# Substitutions in a nanobody against a 4'-phosphopantetheinyl transferase

The target is a 4'-phosphopantetheinyl transferase superfamily protein from Cyanophyceae.

Target sequence: MLPSPPVSLSPSSPLLSQPWMQVETGLVCRRIYVDPKPENSLNPCHQELADLMLNDKEREIWDKLPEKGPRRRDRLFGRIAAKDAVRQWAKQVLNLEIAPVDIEILSTELGKPFLRCPSLEAMVPLPDISISHSRGYVVAALGRSRLGIDLERLGNIRFEDWIDAAFSPSELELLPSGNLLIALGFWCAKEAASKAVGTGLQGVPGKWAIASCSPDGKQVKVTHNNECFPVNIWYGDNEVLAICQC

Starting nanobody, numbered sequentially along the chain: QVQLVETGGGLVQPGGSLRLSCTASGFTVIGVENNWVRQAPGKGLEWLSLINFFLGEKSYADSVKGRFTISRDNAKNTLYLQMNSLQPDDTAVYFCARPKDGSSWDFDFPHFHWGQGTQVTVSS

Here is the predicted structure of the unmutated complex.
């Protein structure tokens, strides 16, 4: 069997040339924006990217997703962002070039993405990955196990519509000065911790309790099944990103 | 233990209206992204609409924008799709679908809860 040739990286340079994200020491984070309008999910550039970036198994799964749905777009660009992170890490740390199709991003039974790459596995323990998307933005993070991230873009958020479903009164009392932007940070922290564990919230956010919050809202602890999960939160322009490494 | 049950399908003449319902048990509709998807005879799945966990923000496929309206009733744990100006092209099985983890995972179909679907037939 001949080795796979290197893959060209030029077919849609504006999407792939977007700047890299800097959030924490020891993480590789890749961020990509794709216009979320449904008509853009049929853009011929997306088919070309799928052909270049997804192996046969990943492509088969992607082809079965509903046309013009946000999940079809998000799945594709989630895999691209994750593979970019793996390739960047391998180049920087191992001086190794890896074709995108030689990196396989699969999902556990509960949906947590995980990495398969035989050339990396032969050399090092594989890092963990976590993927999140919001309003056309996709972030993939690569780091030590167990890793979970959650990205939430600000929009027309009406906190009164969801905050009581998401939090107990005792959790809300932890908000510094009642700051509702930090409440979104709390939600992202629950998501990030549950992703690090690999289960997600499963519709029961109350089982992932906010136990403490720093005065600036940037450090939160989440408890689940008597285990404590430290979460770091970044508040940027029009978004919140939570990162749980445990 | 999560179940999604669609109701409200049936036979309707062109130009008519139907309202589909999807009642959930084991999940609340507030904590989960809620989708409507359809499958016409011999075709693949077509995403129609979602209502977002935050603020109930709504999105629609161009094929149904202006004719279909998604909504939810949190007290009844029920998702709705109001379908107006129905045409023969709208004939399909209609499904509601929700992510199993209650979050925005990066998903395929094994990671969603699906209803059994309800048939909508538009013909004279």
């Amino acid at each position: 069997m001949l080795p796979s040739p290197p893959v060209s990286l030029s077919p849609s340079s504006p999407l792939l040339s977007q700047p890299w994200m800097q959030v924490e020491t020891g993480l590789v984070c890749r961020r990509i924006y794709v216009d979320p309008k449904p008509e853009n999910s049929l853009n011929p550039c997306h088919q070309e990217l799928a052909d270049l970036m997804l192996n046969d198994k990943e492509r088969e799964i992607w082809d079965k997703l509903p046309e013009k749905g946000p999940r079809r777009r998000d799945r594709l660009f989630g895999r691209i962002a994750a593979k970019d992170a793996v390739r960047q890490w391998a180049k920087q740390v191992l001086n190794l070039e890896i074709a995108p199709v030689d990196i396989e991003i699969l999902s556990t039974e509960l949906g947590k993405p995980f990495l398969r790459c035989p050339s990396l596995e032969a050399m090092v323990p594989l890092p963990d990955i976590s993927i999140s998307h919001s309003r056309g933005y996709v972030v993939a993070a690569l780091g030590r196990s167990r890793l979970g991230i959650d990205l939430e873009r600000l929009g027309n958020i009406r906190f009164e519509d969801w905050i009581d479903a998401a939090f107990s009164p005792s959790e809300l009392e932890l908000l510094p000065s009642g700051n509702l932007l930090i409440a979104l940070g709390f939600w992202c922290a629950k998501e990030a911790a549950s992703k690090a564990v690999g289960t997600g919230l499963q519709g029961v956010p109350g089982k992932w309790a906010i136990a403490s919050c720093s005065p600036d809202g940037k450090q939160v602890k989440v408890t689940h099944n008597n285990e404590c999960f430290p979460v770091n939160i970044w508040y940027g322009d029009n978004e919140v990103l939570a990162i749980c490494q445990c | 233990q999560v179940q999604l049950v669609e109701t409200g399908g049936g036979l309707v003449q062109p130009g008519g209206s139907l309202r589909l319902s999807c009642t959930a048990s084991g999940f609340t509709v507030i904590g989960v992204e809620n989708n409507w998807v359809r499958q016409a005879p011999g075709k693949g799945l077509e995403w129609l609409s979602l209502i977002n966990f935050f603020l109930g923000e709504k999105s629609y496929a161009d094929s149904v924008k202006g004719r279909f309206t998604i909504s939810r009733d949190n007290a009844k744990n029920t998702l709705y799709l109001q379908m107006n100006s129905l045409q023969p092209d709208d004939t399909a099985v209609y499904f509601c679908a929700r992510p199993k983890d209650g979050s925005s995972w990066d998903f395929d179909f094994p990671h969603f809860h699906w209803g059994q679907g309800t048939q909508v037939t538009v013909s004279s």

All structures and changes in binding described here are computed predictions, not measurements.

## Round 1: S to Y at position 103, D to V at position 108

In the binder's CDR3, S103 hydrogen-bonds to target E191, and D108 grazes target I61, L65 and R75. The predicted effect of substituting Y and V is weaker binding. No reliable pose emerges to explain this, and neither substitution is kept.

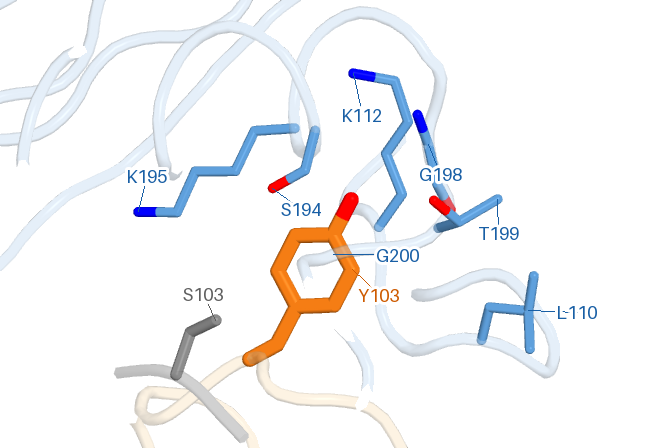
S to Y at position 103 near target K112, S194 and K195, with the old side chain gray, the new one orange and target residues blue. Throughout, dashed lines are the polar contacts of just the one model drawn; the text goes by what most predictions agree on, which may be fewer bonds.

## Round 2: D to F at position 108

Binder D108, at the fringe of target I61, L65 and R75, now changes alone, to F. Weaker binding is computed. The pose is again uncertain, leaving the cause open, and the start remains the best design so far.

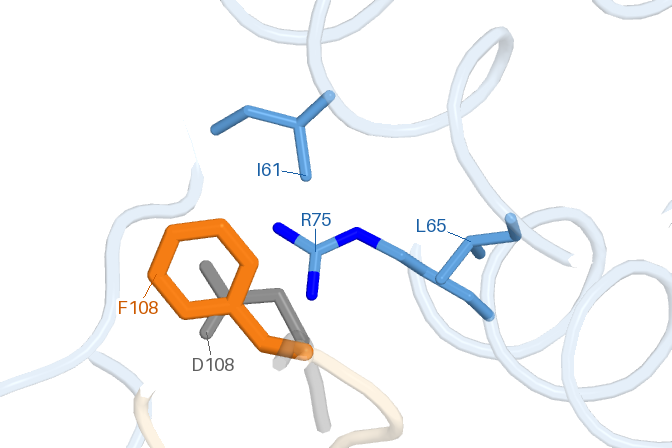
D to F at position 108, with target I61, L65 and R75.

## Round 3: S to Y at position 104, D to G at position 106

Binder S104 brushes target R71, H133, E191 and K195, while D106 rests against target R75 and forms a salt bridge with R79. When you put Y and G in their places, predicted affinity falls. Losing the charge pair may contribute, but there is no dependable pose to support that inference.

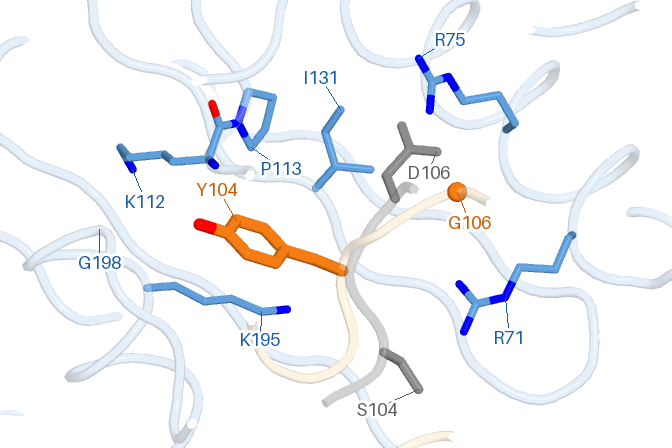
S to Y at position 104 and D to G at position 106, with target R71, R75 and K195.

## Round 4: D to G at position 101

D101, in CDR3, only skims the target loop from T199 to Q202. Introducing G greatly increases predicted affinity, and the substitution is kept. The binder backbone now hydrogen-bonds to the backbone of target L201 and Q202, probably because removing the side chain lets the two loops approach.

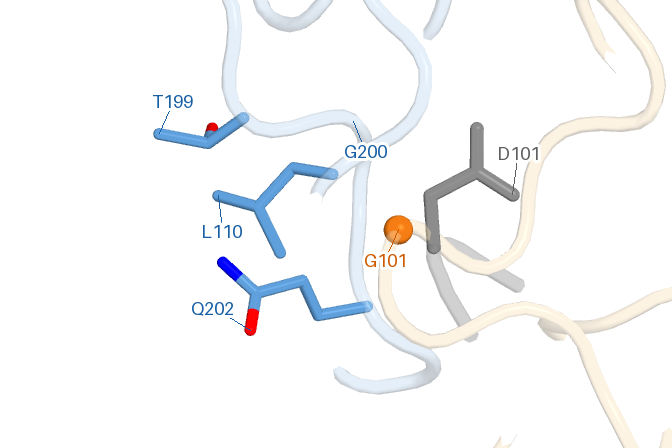
D to G at position 101, with target T199, G200 and Q202.

## Round 5: E to W at position 33

E33, in CDR1, forms a salt bridge with target R71. The expected effect of W here is that binding gets weaker. The ring lies against R71, but this packing apparently cannot replace the charge pair, so E33 stays.

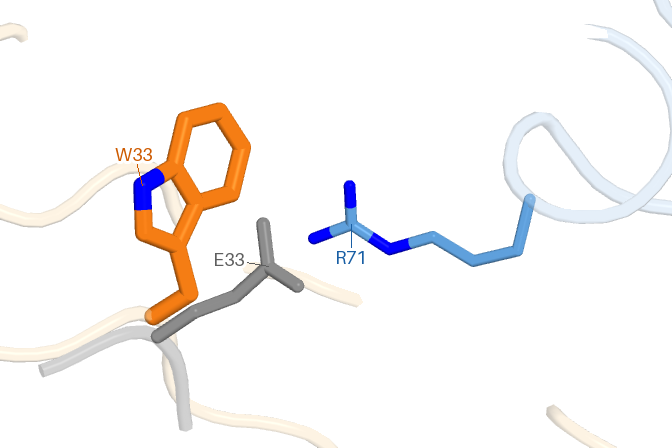
E to W at position 33, with target R71.

## Round 6: F to V at position 54

F54, in CDR2, touches target E152, W162, L184 and W187. Tighter binding is computed for V, which is carried forward. V54 still meets W162 and W187, while binder I30 gains target A166 and W187, and binder L55 gains target L184. Although some other contacts lapse, the smaller side chain seems to let its neighbors settle closer.

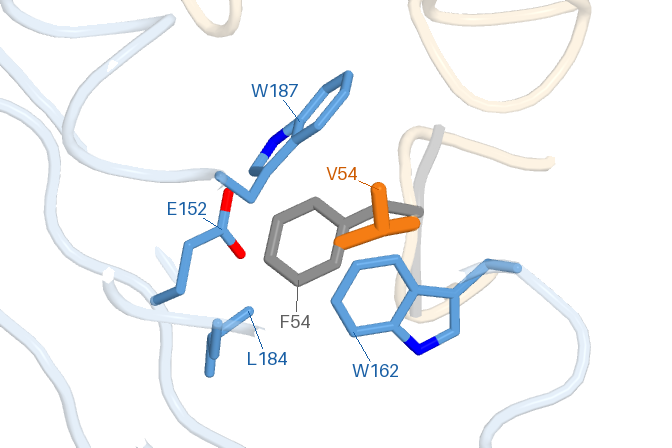
F to V at position 54, with target E152, W162, L184 and W187.

## Round 7: G to V at position 101

Binder G101 shares a backbone hydrogen bond with target Q202. When you put V here, modelled affinity falls sharply. V101 touches target L110 and T199, but the hydrogen bond disappears, suggesting that the branched side chain holds the backbones apart.

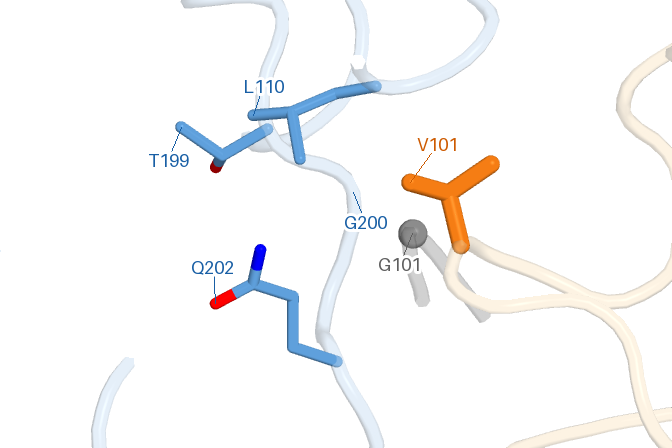
G to V at position 101, with target L110, T199 and Q202.

## Round 8: V to T at position 32, S to G at position 103

V32, in CDR1, grazes target Q202 and G203, and binder S103 hydrogen-bonds to target E191 and the L201 backbone. Introducing T and G leaves predicted affinity about unchanged, and neither is kept. T32 remains peripheral and G103 makes no lasting contact. The serine's bonds may be dispensable, unless the two substitutions offset each other.

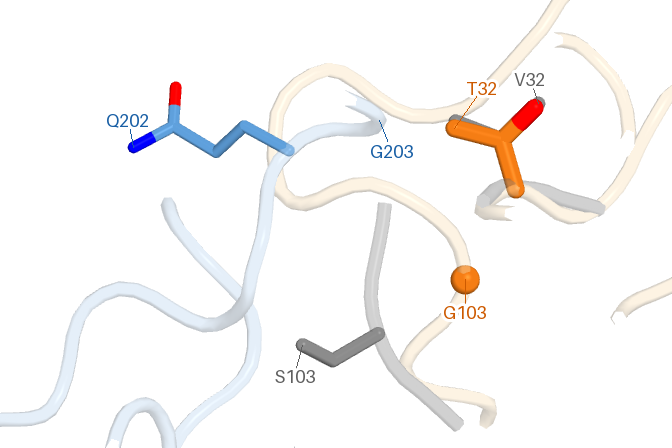
V to T at position 32 and S to G at position 103, with target Q202 and G203 and the old binder overlaid on the new pose.

## Round 9: G to W at position 31

G31, in CDR1, lies just within reach of target W187 and G203. The predicted effect of W is much weaker binding. W31 contacts both, along with target A165, A166 and P205, but binder T28 loses target P205 and binder I30 loses target W162 and A165. The large ring appears to displace its neighbors.

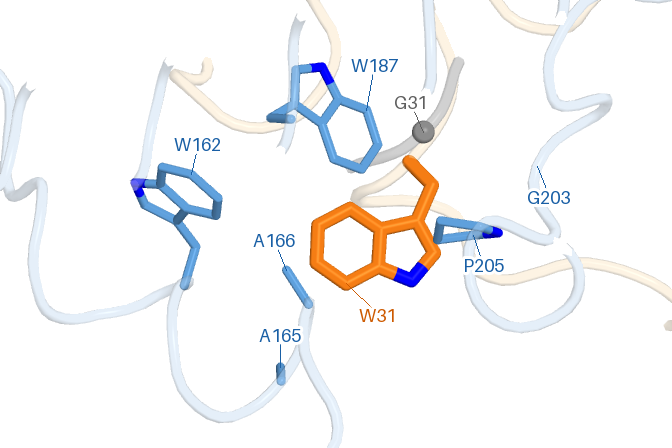
G to W at position 31, with target A165, A166, W187 and P205.

## Round 10: L to Y at position 55, W to L at position 105

L55, in CDR2, touches target I157 and L184. W105, in CDR3, nestles among target L110 to P113, K195 and G198 to G200. Weaker binding is computed for the pair of substitutions. Y55 gains a hydrogen bond to target E152, but L105 merely brushes target R71 and I131. The lost tryptophan packing is a plausible cause, though it is not tested alone.

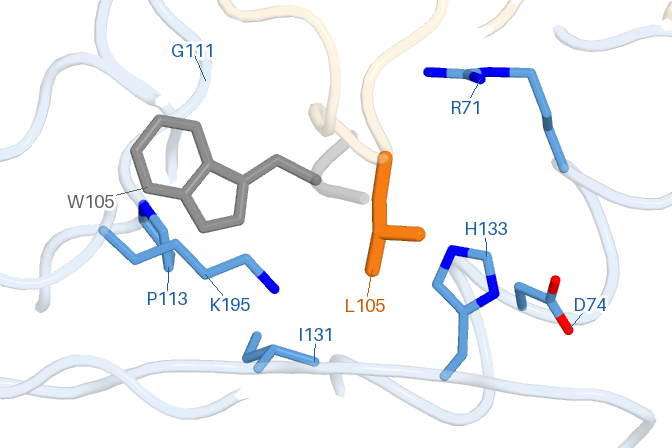
W to L at position 105, with target R71, P113, I131 and K195.

## Round 11: G to S at position 101, W to Y at position 105

Binder G101 bonds to the backbone of target Q202, and W105 fills the site around target P113 and K195. When you put in S and Y, expected affinity falls. S101 makes backbone bonds to target L201 and Q202, while Y105 bonds to the K195 backbone but loses target L110, G198, T199 and G200. The smaller ring may fill the site less well, although the serine could share responsibility.

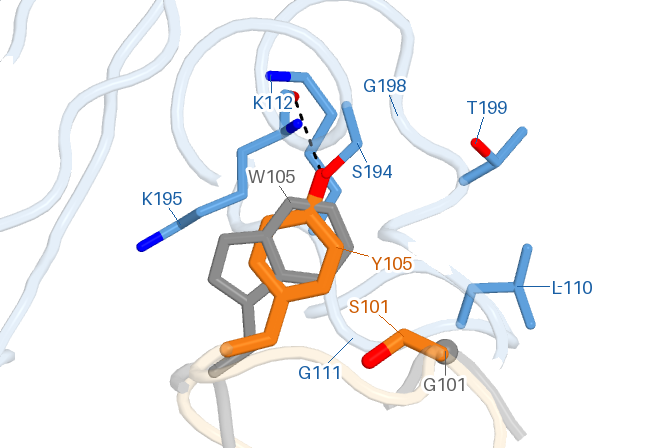
G to S at position 101 and W to Y at position 105, with target L110, K112 and K195.

## Round 12: V to W at position 54

Binder V54 sits against target W162 and W187. Introducing W greatly decreases predicted affinity. W54 adds a hydrogen bond to target E152 and contact with L184, but binder L55 loses L184 and binder T28 loses target P205. As with F, bulk here seems to disturb the surrounding fit.

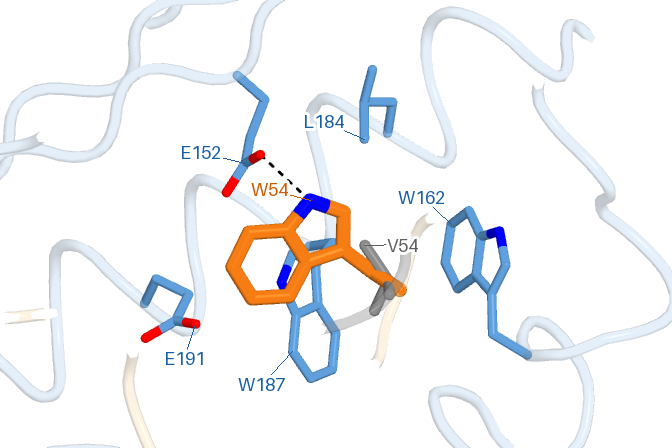
V to W at position 54, with target E152, W162, L184 and W187.

## Round 13: S to L at position 103

Binder S103 hydrogen-bonds to target E191 and the L201 backbone. The expected effect of L is that binding weakens. L103 trades those bonds for contact with target K195, and binder W105 loses target P113. Since G is tolerated in round 8, crowding is a likelier explanation than the missing bonds.

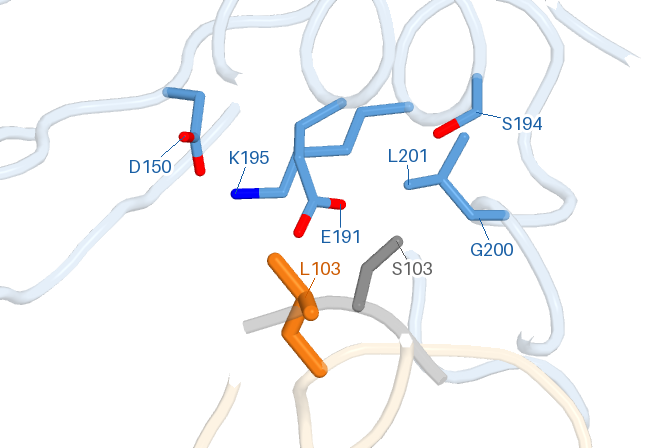
S to L at position 103, with target E191, K195 and L201.

## Round 14: G to A at position 31, P to D at position 110

Binder G31 grazes target W187 and G203, while P110, in CDR3, has no persistent target contact. Tighter binding is computed for A and D together, and both are kept. A31 rests against target G203 and P205, and binder H111 gains a hydrogen bond to the target T108 backbone. D110 makes no steady contact. The methyl group may fill a small gap, or D110 may reshape CDR3, so neither can take sole credit.

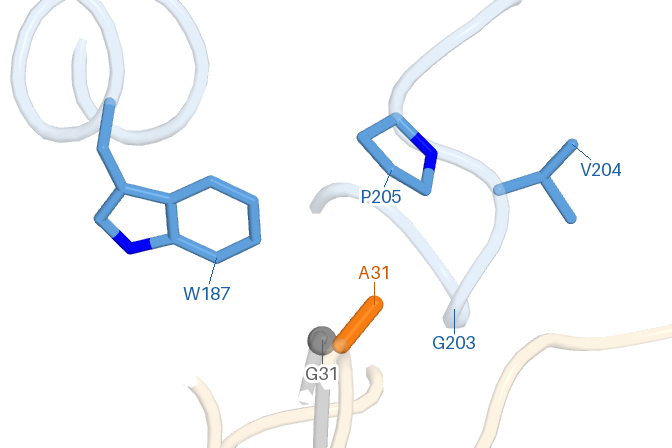
G to A at position 31, with target W187, G203 and P205.

## Round 15: F to N at position 53

F53, in CDR2, leans on target W187. When you put N here, predicted affinity rises, making this the best design so far. N53 keeps that contact and hydrogen-bonds to target E191, and binder S104 gains a backbone hydrogen bond to target H133. An amide probably suits the nearby carboxylate better than a nonpolar ring does.

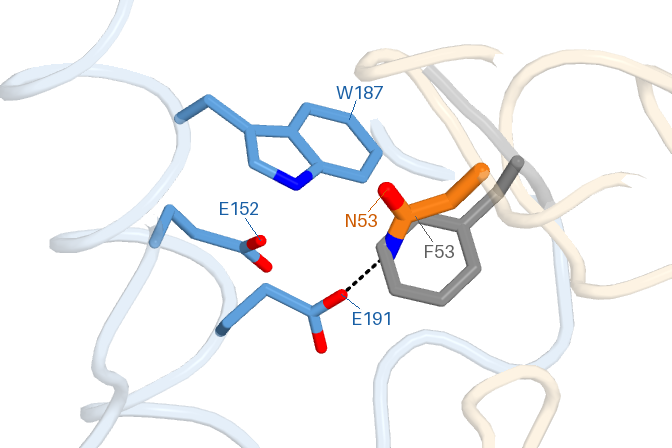
F to N at position 53, with target E152, W187 and E191.

## Round 16: L to Y at position 50, N to Q at position 53

In CDR2, L50 touches target R71, and N53 engages target W187 and E191. Introducing Y and Q leaves modelled affinity about the same, and neither is kept. Y50 adds contact with target P70, while Q53 repeats the asparagine's interactions, suggesting that either amide can serve.

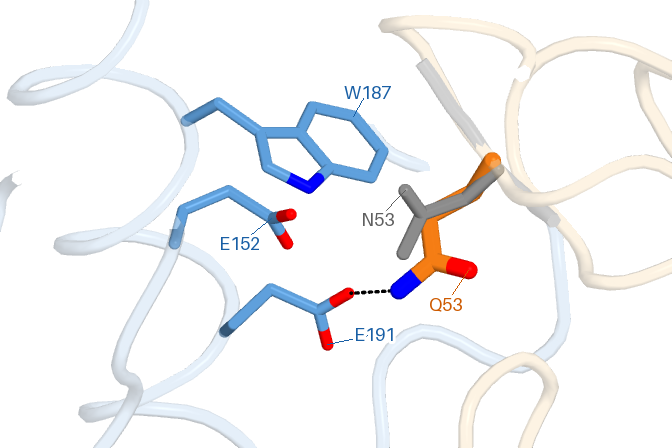
N to Q at position 53, with target E152, W187 and E191.

## The resulting design and the target's preferences

The best design overall comes from round 15 and is predicted, with a confident interface, to bind far more tightly than the start. It carries G to A at position 31, F to N at position 53, F to V at position 54, D to G at position 101 and P to D at position 110.

Final sequence: QVQLVETGGGLVQPGGSLRLSCTASGFTVIAVENNWVRQAPGKGLEWLSLINNVLGEKSYADSVKGRFTISRDNAKNTLYLQMNSLQPDDTAVYFCARPKGGSSWDFDFDHFHWGQGTQVTVSS

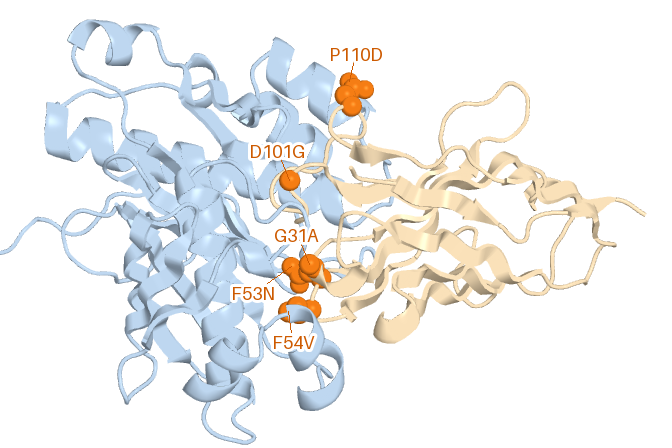
The whole final complex, with the target pale blue, the binder pale orange and side chains that differ from the start as orange spheres.

In CDR3, the predictions favor G at position 101, allowing backbone pairing with target L201 and Q202, a small residue at 103, and W at 105 against target G111 to P113 and K195. In CDR1 and CDR2, they favor compact nonpolar side chains: I30 and V54 against target W162, and A31, tested only alongside D110, against target P205. An amide at position 53 suits target E191. Complementary charges complete the modelled interface, pairing binder E33 with target R71, E57 with target R135, K100 with target E109, and D106 with target R75 and R79.

The predictions disfavor large rings at binder positions 31 and 54, bulk at 101 and 103, and trading the salt bridge at 33 for aromatic packing. Variants that shrink W105, remove D106 or make position 108 hydrophobic also fare worse, though mostly in paired substitutions. On this target, a side chain that leaves its neighbors room is often predicted to serve better than one that touches more.